User: The target is an OsmC family peroxiredoxin from Chloroflexota.

Target sequence: MVLHIIDEQHVRLELDHEDGLAVDGSPFGPLQMLAASLALCTASVMEDYATTAQFHLHNLAIDLTWDYAEQPYRVGQMRMQLEIGPEVPASRQKALLRAAEHQCTVHNTLTNATQIHTTMEVVGAEQA

Starting nanobody, numbered sequentially: QVQLVESGGGLVQAGGSLRLSCAASGFIKLILSAWWYRQAPGKEREWVAAIYALSGRTWYADSVKGRFTISRDNAKNTVYLQMNSLKPEDTAVYYCNVKLLLRSGSLERYWGQGTQVTVSA

This is the structural model for those sequences.
Amino acid sequence: MVLHIIDEQHVRLELDHEDGLAVDGSPFGPLQMLAASLALCTASVMEDYATTAQFHLHNLAIDLTWDYAEQPYRVGQMRMQLEIGPEVPASRQKALLRAAEHQCTVHNTLTNATQIHTTMEVVGAEQA
Amino acid sequence: QVQLVESGGGLVQAGGSLRLSCAASGFIKLILSAWWYRQAPGKEREWVAAIYALSGRTWYADSVKGRFTISRDNAKNTVYLQMNSLKPEDTAVYYCNVKLLLRSGSLERYWGQGTQVTVSA
Repeated sequence: MVLHIIDEQHVRLELDHEDGLAVDGSPFGPLQMLAASLALCTASVMEDYATTAQFHLHNLAIDLTWDYAEQPYRVGQMRMQLEIGPEVPASRQKALLRAAEHQCTVHNTLTNATQIHTTMEVVGAEQA
Repeated sequence: QVQLVESGGGLVQAGGSLRLSCAASGFIKLILSAWWYRQAPGKEREWVAAIYALSGRTWYADSVKGRFTISRDNAKNTVYLQMNSLKPEDTAVYYCNVKLLLRSGSLERYWGQGTQVTVSA
């Protein structure tokens, strides 16, 4: 897959049937990585659905844009636009979208509260 | 404030060639993807070819593979369809469909008005 960094708040993922992820452009920082993980998870779920429904997904592109919110400063909204090719049967398109929305672990993680626990260790500060 | 202008259609004898153009103008930043469709009289519209403008990746319907080539010029916001070895069965109205990133930041899809291609025996 290829991830294009369109700007700081816009990434585009394109399915090219190559192994792994190639990144085109900059910056590829923490927020672009967060958006990329959502796009990759969505693409993977859509490919899994296509396999189960016995068609091959030749063409997939995902545009992901976002806006910030305050208090605290964070990503407040993400917008994902899916582009599929004519190989997707018309009868399967709604189910493909439902799979993309409901079966993606990253999507579910972002839309539900996640507890984060942090600890800190200072190494080399004492006698070994 | 977006305009799509299709051109390059016409009448050609079997075995001939035509080059269709689809030029986007107005308040646009770039083309993200482009598609060519065609519709013959009494038939359903069918897709022909597609390109992802950023990567240059292309793909084709089986009926045109090896004869048609889709390409783009990103600097001109223009997509092309080079049609070679034309057959009477290629006679149709050809439409481009483009996905644009507008200068507003919006992602929008536009259809062209269509251009007639007629291939005589």

Expert: All structures and binding outcomes here are predictions, not measurements.

User: How does the nanobody fare with L32G?

Expert: It takes a large predicted loss. In CDR1, L32 rests against target R12. Glycine removes that side chain, and no reliable binding pose emerges, suggesting that leucine helps seat the loop.

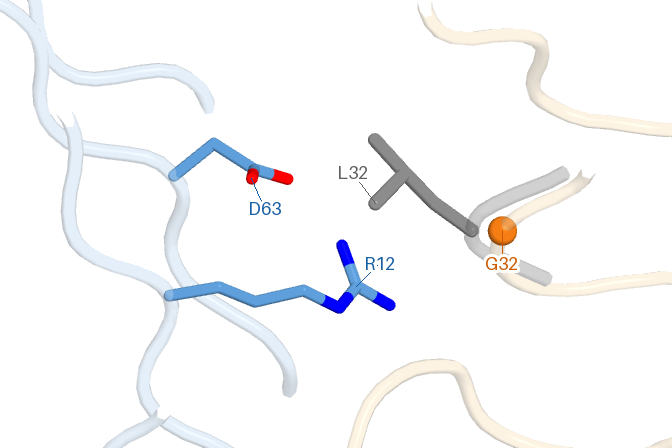
L32G overlaid on the earlier pose near target R12 and D63, with the old side chain gray, the new residue orange and target residues blue. The close-ups each come from a single predicted structure, whose polar contacts are dashed; the description keeps to bonds found in a majority of the models.

User: What about Y52V in CDR2?

Expert: This candidate scores far below the start. Y52 lies against target E14 and A61 and hydrogen-bonds to the backbone of L60. With valine the docking becomes uncertain, perhaps because it cannot span that surface.

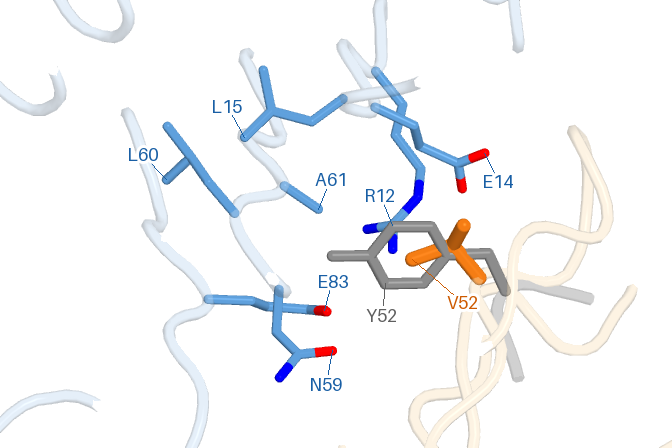
Y52V near target E14, L60 and A61.

User: And L32R together with S33R?

Expert: The pair is expected to reduce affinity sharply. L32 originally touches target R12, while S33 hydrogen-bonds to target E83. The arginines leave no dependable pose. Crowding or repulsion from R12 is plausible, but neither edit can be blamed alone.

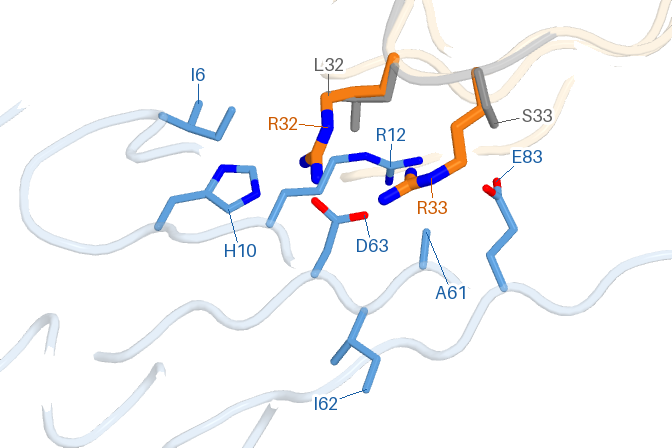
L32R and S33R overlaid on the earlier pose near target R12, D63 and E83.

User: What does Y52W do?

Expert: It brings a predicted gain and becomes the current lead. Tryptophan gives up tyrosine's backbone hydrogen bond but keeps target E14 and A61 and spreads across L15, N59 and L60. Considering the valine result too, a broad aromatic face appears to suit this patch.

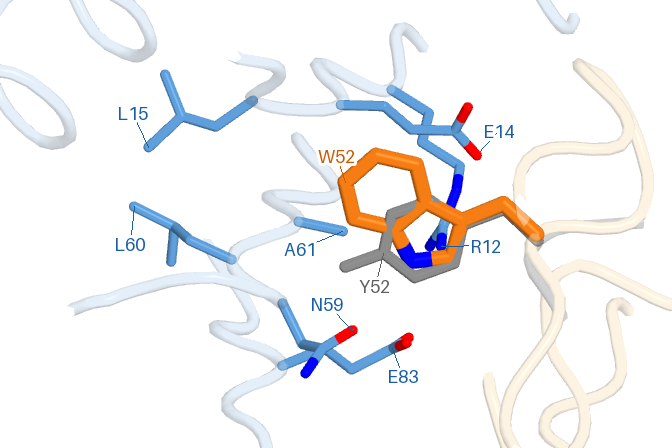
Y52W among target E14, L15, N59, L60 and A61.

User: Suppose R57K and L101K are added to that.

Expert: Together they are expected to enhance affinity greatly, and both join Y52W in the current lead. In CDR2, K57 meets target D16 as arginine did. In CDR3, L101 only touched target H10, whereas K101 hydrogen-bonds to it, lies along I6 and forms a salt bridge with D7. Lysine's hydrocarbon stem and charged tip seem suited to this mixed surface, though this candidate does not separate the edits.

Elsewhere, binder L32 picks up target H10, binder L107 reaches target T65, and binder W59 gains a hydrogen bond to target N59.

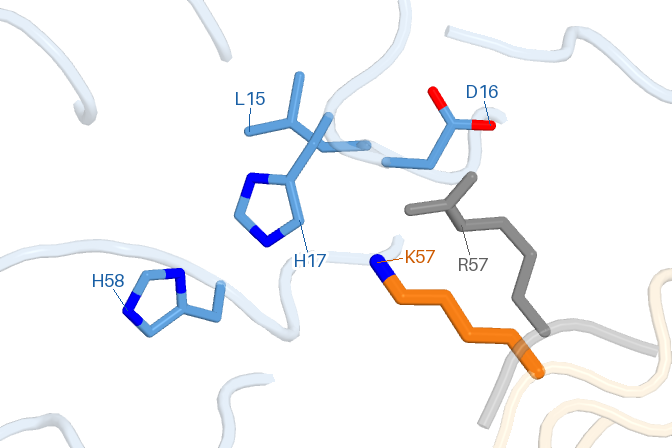
R57K near target L15, D16, H17 and H58.

User: How does L54T compare?

Expert: It scores about level, so the current lead keeps L54. Threonine preserves this CDR2 contact with target H4 and adds a hydrogen bond to E14, while binder K101 loses target I6. Those changes may offset each other.

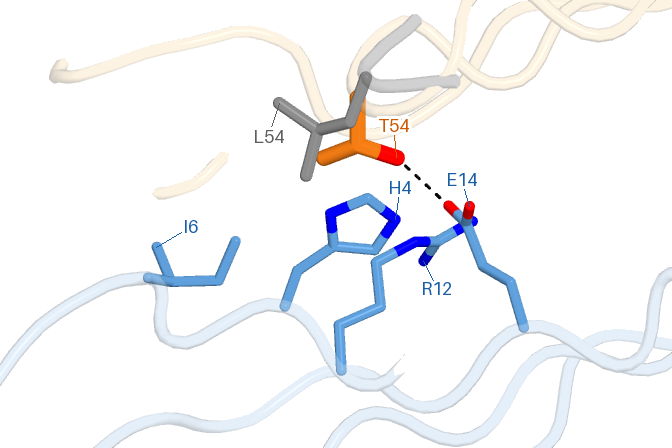
L54T beside target H4 and E14.

User: And S55N, next door?

Expert: That is a predicted loss. S55 hydrogen-bonds to target E14, which asparagine only grazes. The longer amide probably cannot reproduce the short hydroxyl's geometry.

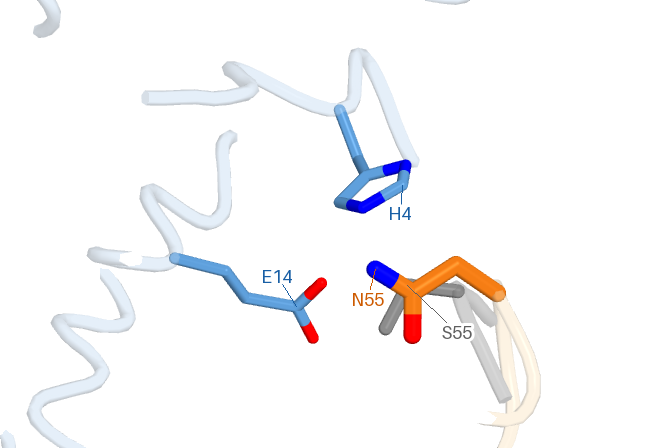
S55N near target H4 and E14.

User: What happens with W35H?

Expert: Predicted binding is essentially unchanged, and the edit is not kept. In the current lead, W35 of CDR1 only brushes target E83 and I84. Histidine makes no lasting contact, but there seems to be little to lose.

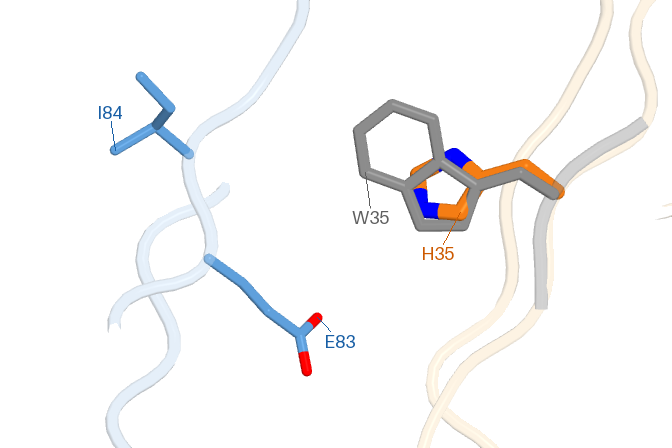
W35H with target E83 and I84.

User: How about S33Y?

Expert: It scores far below the current lead. Tyrosine leans against target E83 but lacks serine's hydrogen bond to it. A bulky ring is probably a poor substitute for a small hydroxyl beside that carboxylate.

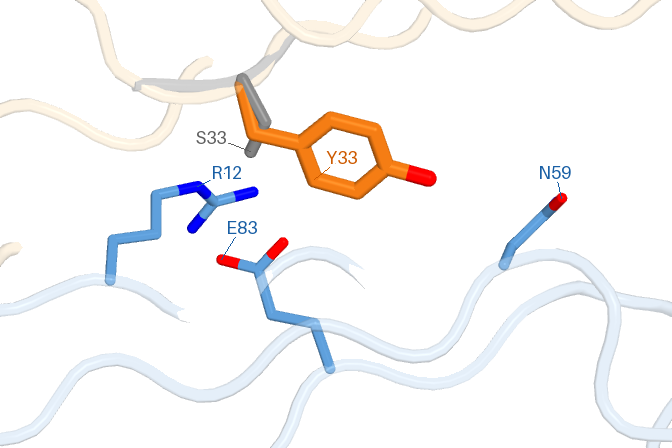
S33Y near target R12, N59 and E83.

User: And S33H at the same position?

Expert: Again the predicted loss is large. Histidine both touches target E83 and keeps the hydrogen bond, yet binder R109 loses its salt bridge to E83. A new hydrogen bond from binder K57 to the backbone of target H58 does not make up the difference. Position 33 apparently needs to be small as well as able to hydrogen-bond.

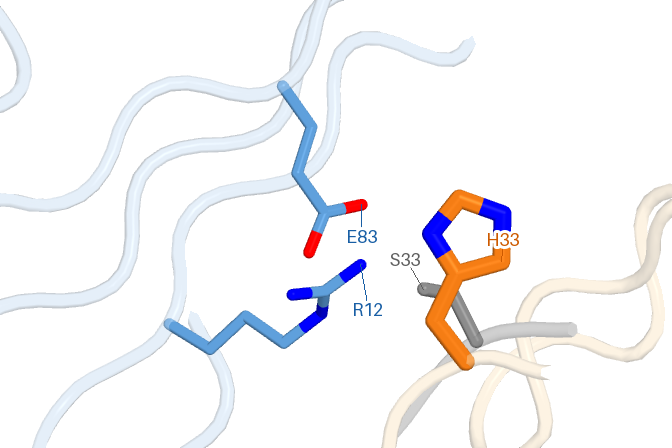
S33H beside target R12 and E83.

User: What comes of K101L with S104G?

Expert: This CDR3 pair is expected to reduce affinity. Leucine still touches target H10 but forfeits the hydrogen bond there, the D7 salt bridge and the I6 contact. Binder L32 also loses target H10, and binder L107 loses target T65 and a backbone hydrogen bond with Q81. Position 104 has no stable contact before or after, which points toward losing lysine as the cause, although glycine could also loosen the loop.

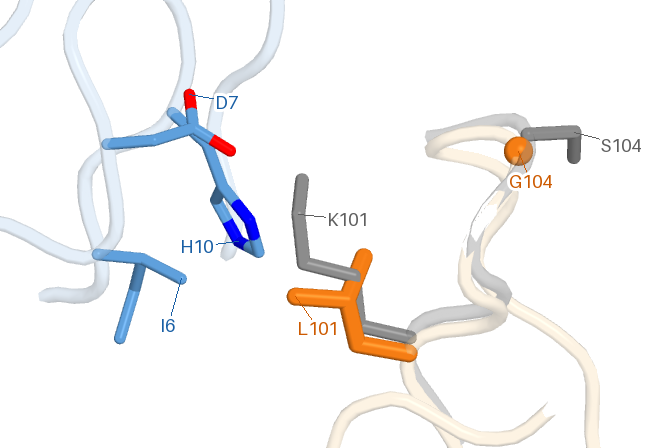
K101L and S104G with target I6, D7 and H10.

User: Where does L32F land?

Expert: Below the current lead. Phenylalanine keeps leucine's contacts with target H10 and R12 and adds I6, which binder L30 now also engages. However, binder K101 shifts its packing from I6 to H10, and binder L107 loses target T65 and its backbone hydrogen bond with Q81. The ring may win its extra contact at CDR3's expense.

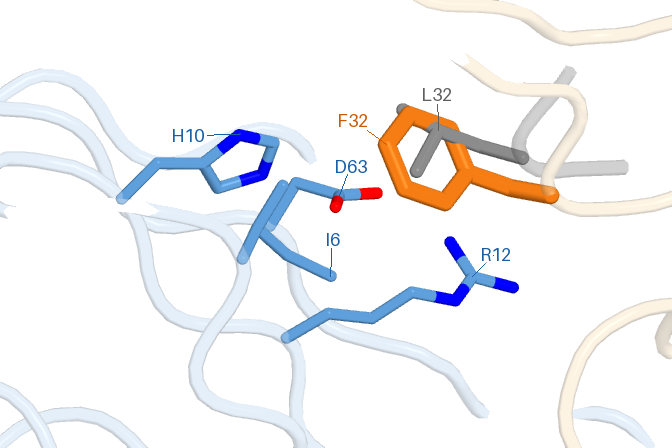
L32F among target I6, H10 and R12.

User: What is the effect of K29H?

Expert: There is no clear predicted change, so K29 stays. This CDR1 lysine forms a salt bridge with target D7, while histidine finds no consistent partner. The bridge may be dispensable because binder K101 also pairs with D7.

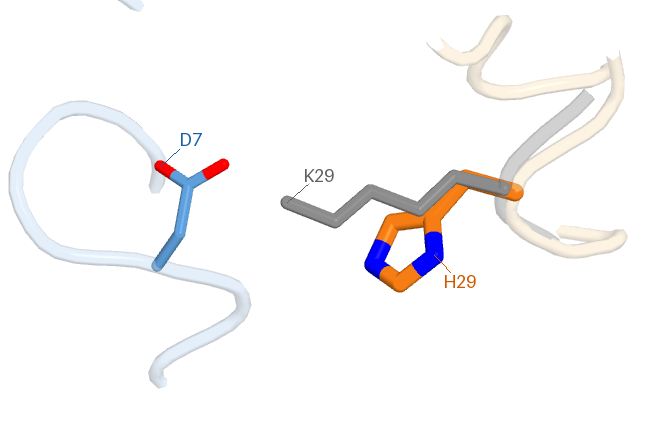
K29H with target D7.

User: And K29Y combined with S33Y?

Expert: The result is a large predicted loss. Y29 gives up the salt bridge to target D7 and merely skims I6, while Y33 touches target E83 without the hydrogen bond. Binder K101 gains packing against target H10, but binder L32 and L107 shed contacts. S33Y alone is already very costly in the predictions, so it could account for this outcome.

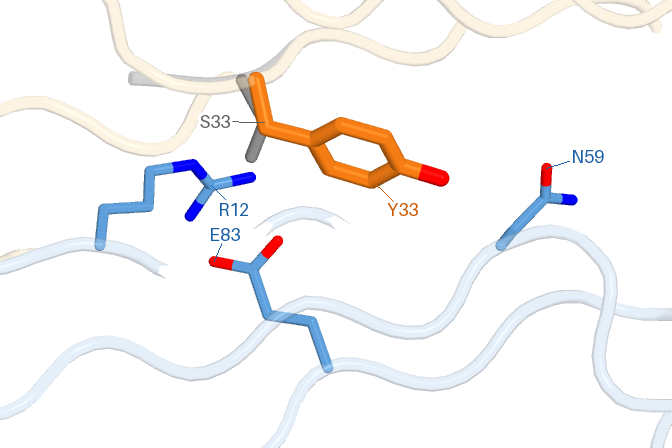
S33Y with target R12, N59 and E83.

User: How do L32Y and W59S fare together?

Expert: They score far below the current lead. There, L32 sits against target H10 and R12, and W59 of CDR2 both contacts and hydrogen-bonds to target N59. This candidate cannot be placed reliably, so contacts do not reveal whether added bulk at 32, lost bulk at 59 or both are responsible.

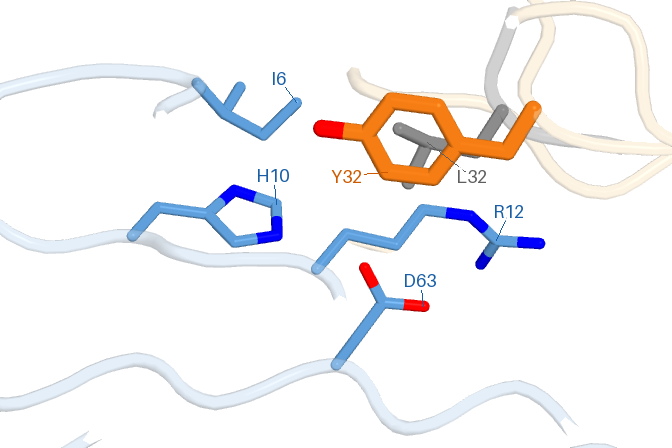
L32Y near target I6, H10, R12 and D63.

User: What about L30P?

Expert: Affinity is expected to fall. L30 has only glancing contact with target I6, and proline has no persistent contact. Binder W59 also loses its hydrogen bond to target N59, and binder K101 loses target I6. Proline's constrained backbone may reshape CDR1 and shift the wider fit.

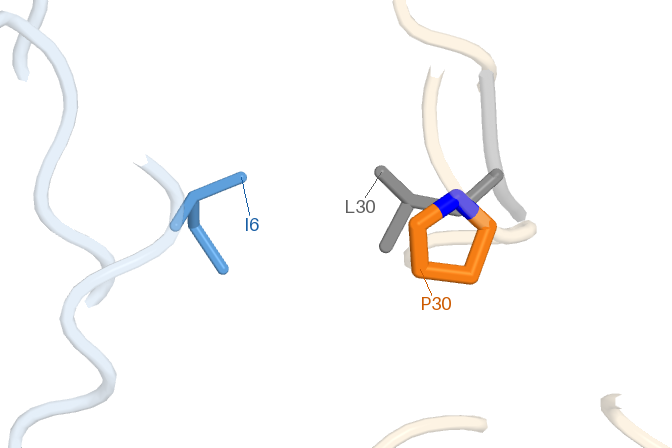
L30P with target I6.

User: And S55Y?

Expert: It carries a large predicted loss. Tyrosine reaches target V2 and H4 but abandons serine's hydrogen bond to E14. As with asparagine, a larger side chain seems unable to make that close polar contact.

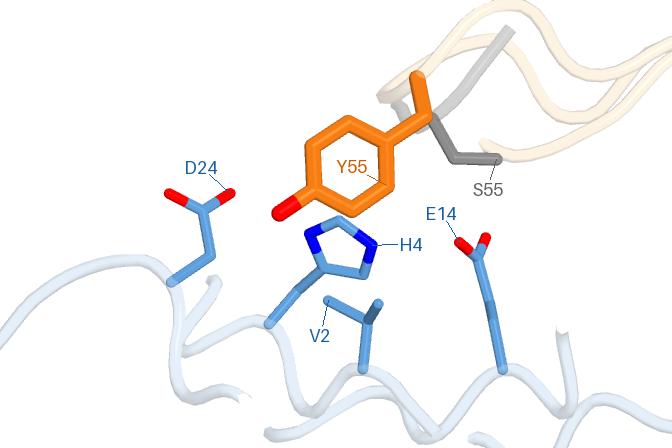
S55Y near target V2, H4, E14 and D24.

User: Which design is best overall, and what does this target want from a binder?

Expert: The best carries Y52W, R57K and L101K, and scores far above the start with a confidently predicted interface.

Final sequence: QVQLVESGGGLVQAGGSLRLSCAASGFIKLILSAWWYRQAPGKEREWVAAIWALSGKTWYADSVKGRFTISRDNAKNTVYLQMNSLKPEDTAVYYCNVKLKLRSGSLERYWGQGTQVTVSA

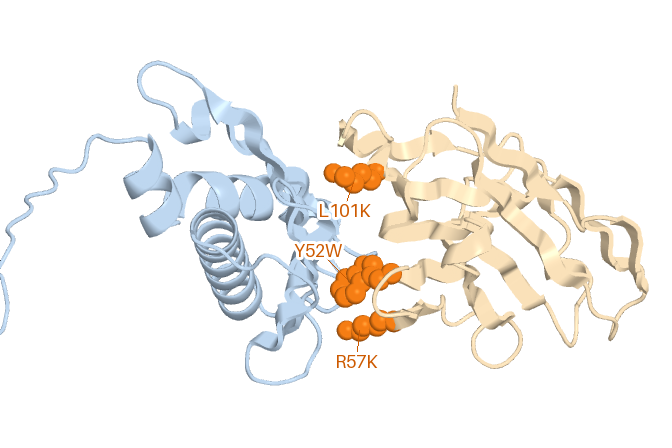
The final complex, with the target pale blue, the binder pale orange and the Y52W, R57K and L101K side chains as orange spheres.

In CDR2, the predictions favor a broad aromatic at 52, where tryptophan covers target E14, L15 and N59 through A61 and, in the final model, hydrogen-bonds to E83. They favor small serines at binder 33 and 55, bonding to target E83 and E14 respectively, and a medium-sized leucine at 32 against target H10 and R12. Lysine appears preferred at binder 101, spanning target I6, D7 and H10, although that position never changes alone.

Supporting contacts include binder W47 with target P86, K57 with target D16, W59 with target N59, K99 and L107 with target D63 and Q81, and R109 with target E83. Their individual contributions are untested. Binder positions 29, 35 and 54 each tolerate the single edit tried.

The predictions disfavor enlarging either serine, shrinking 52, putting glycine or a ring at 32, and placing proline at 30. Extra contact is no advantage in these models when it comes with the loss of hydrogen bonds or salt bridges around those serines or CDR3.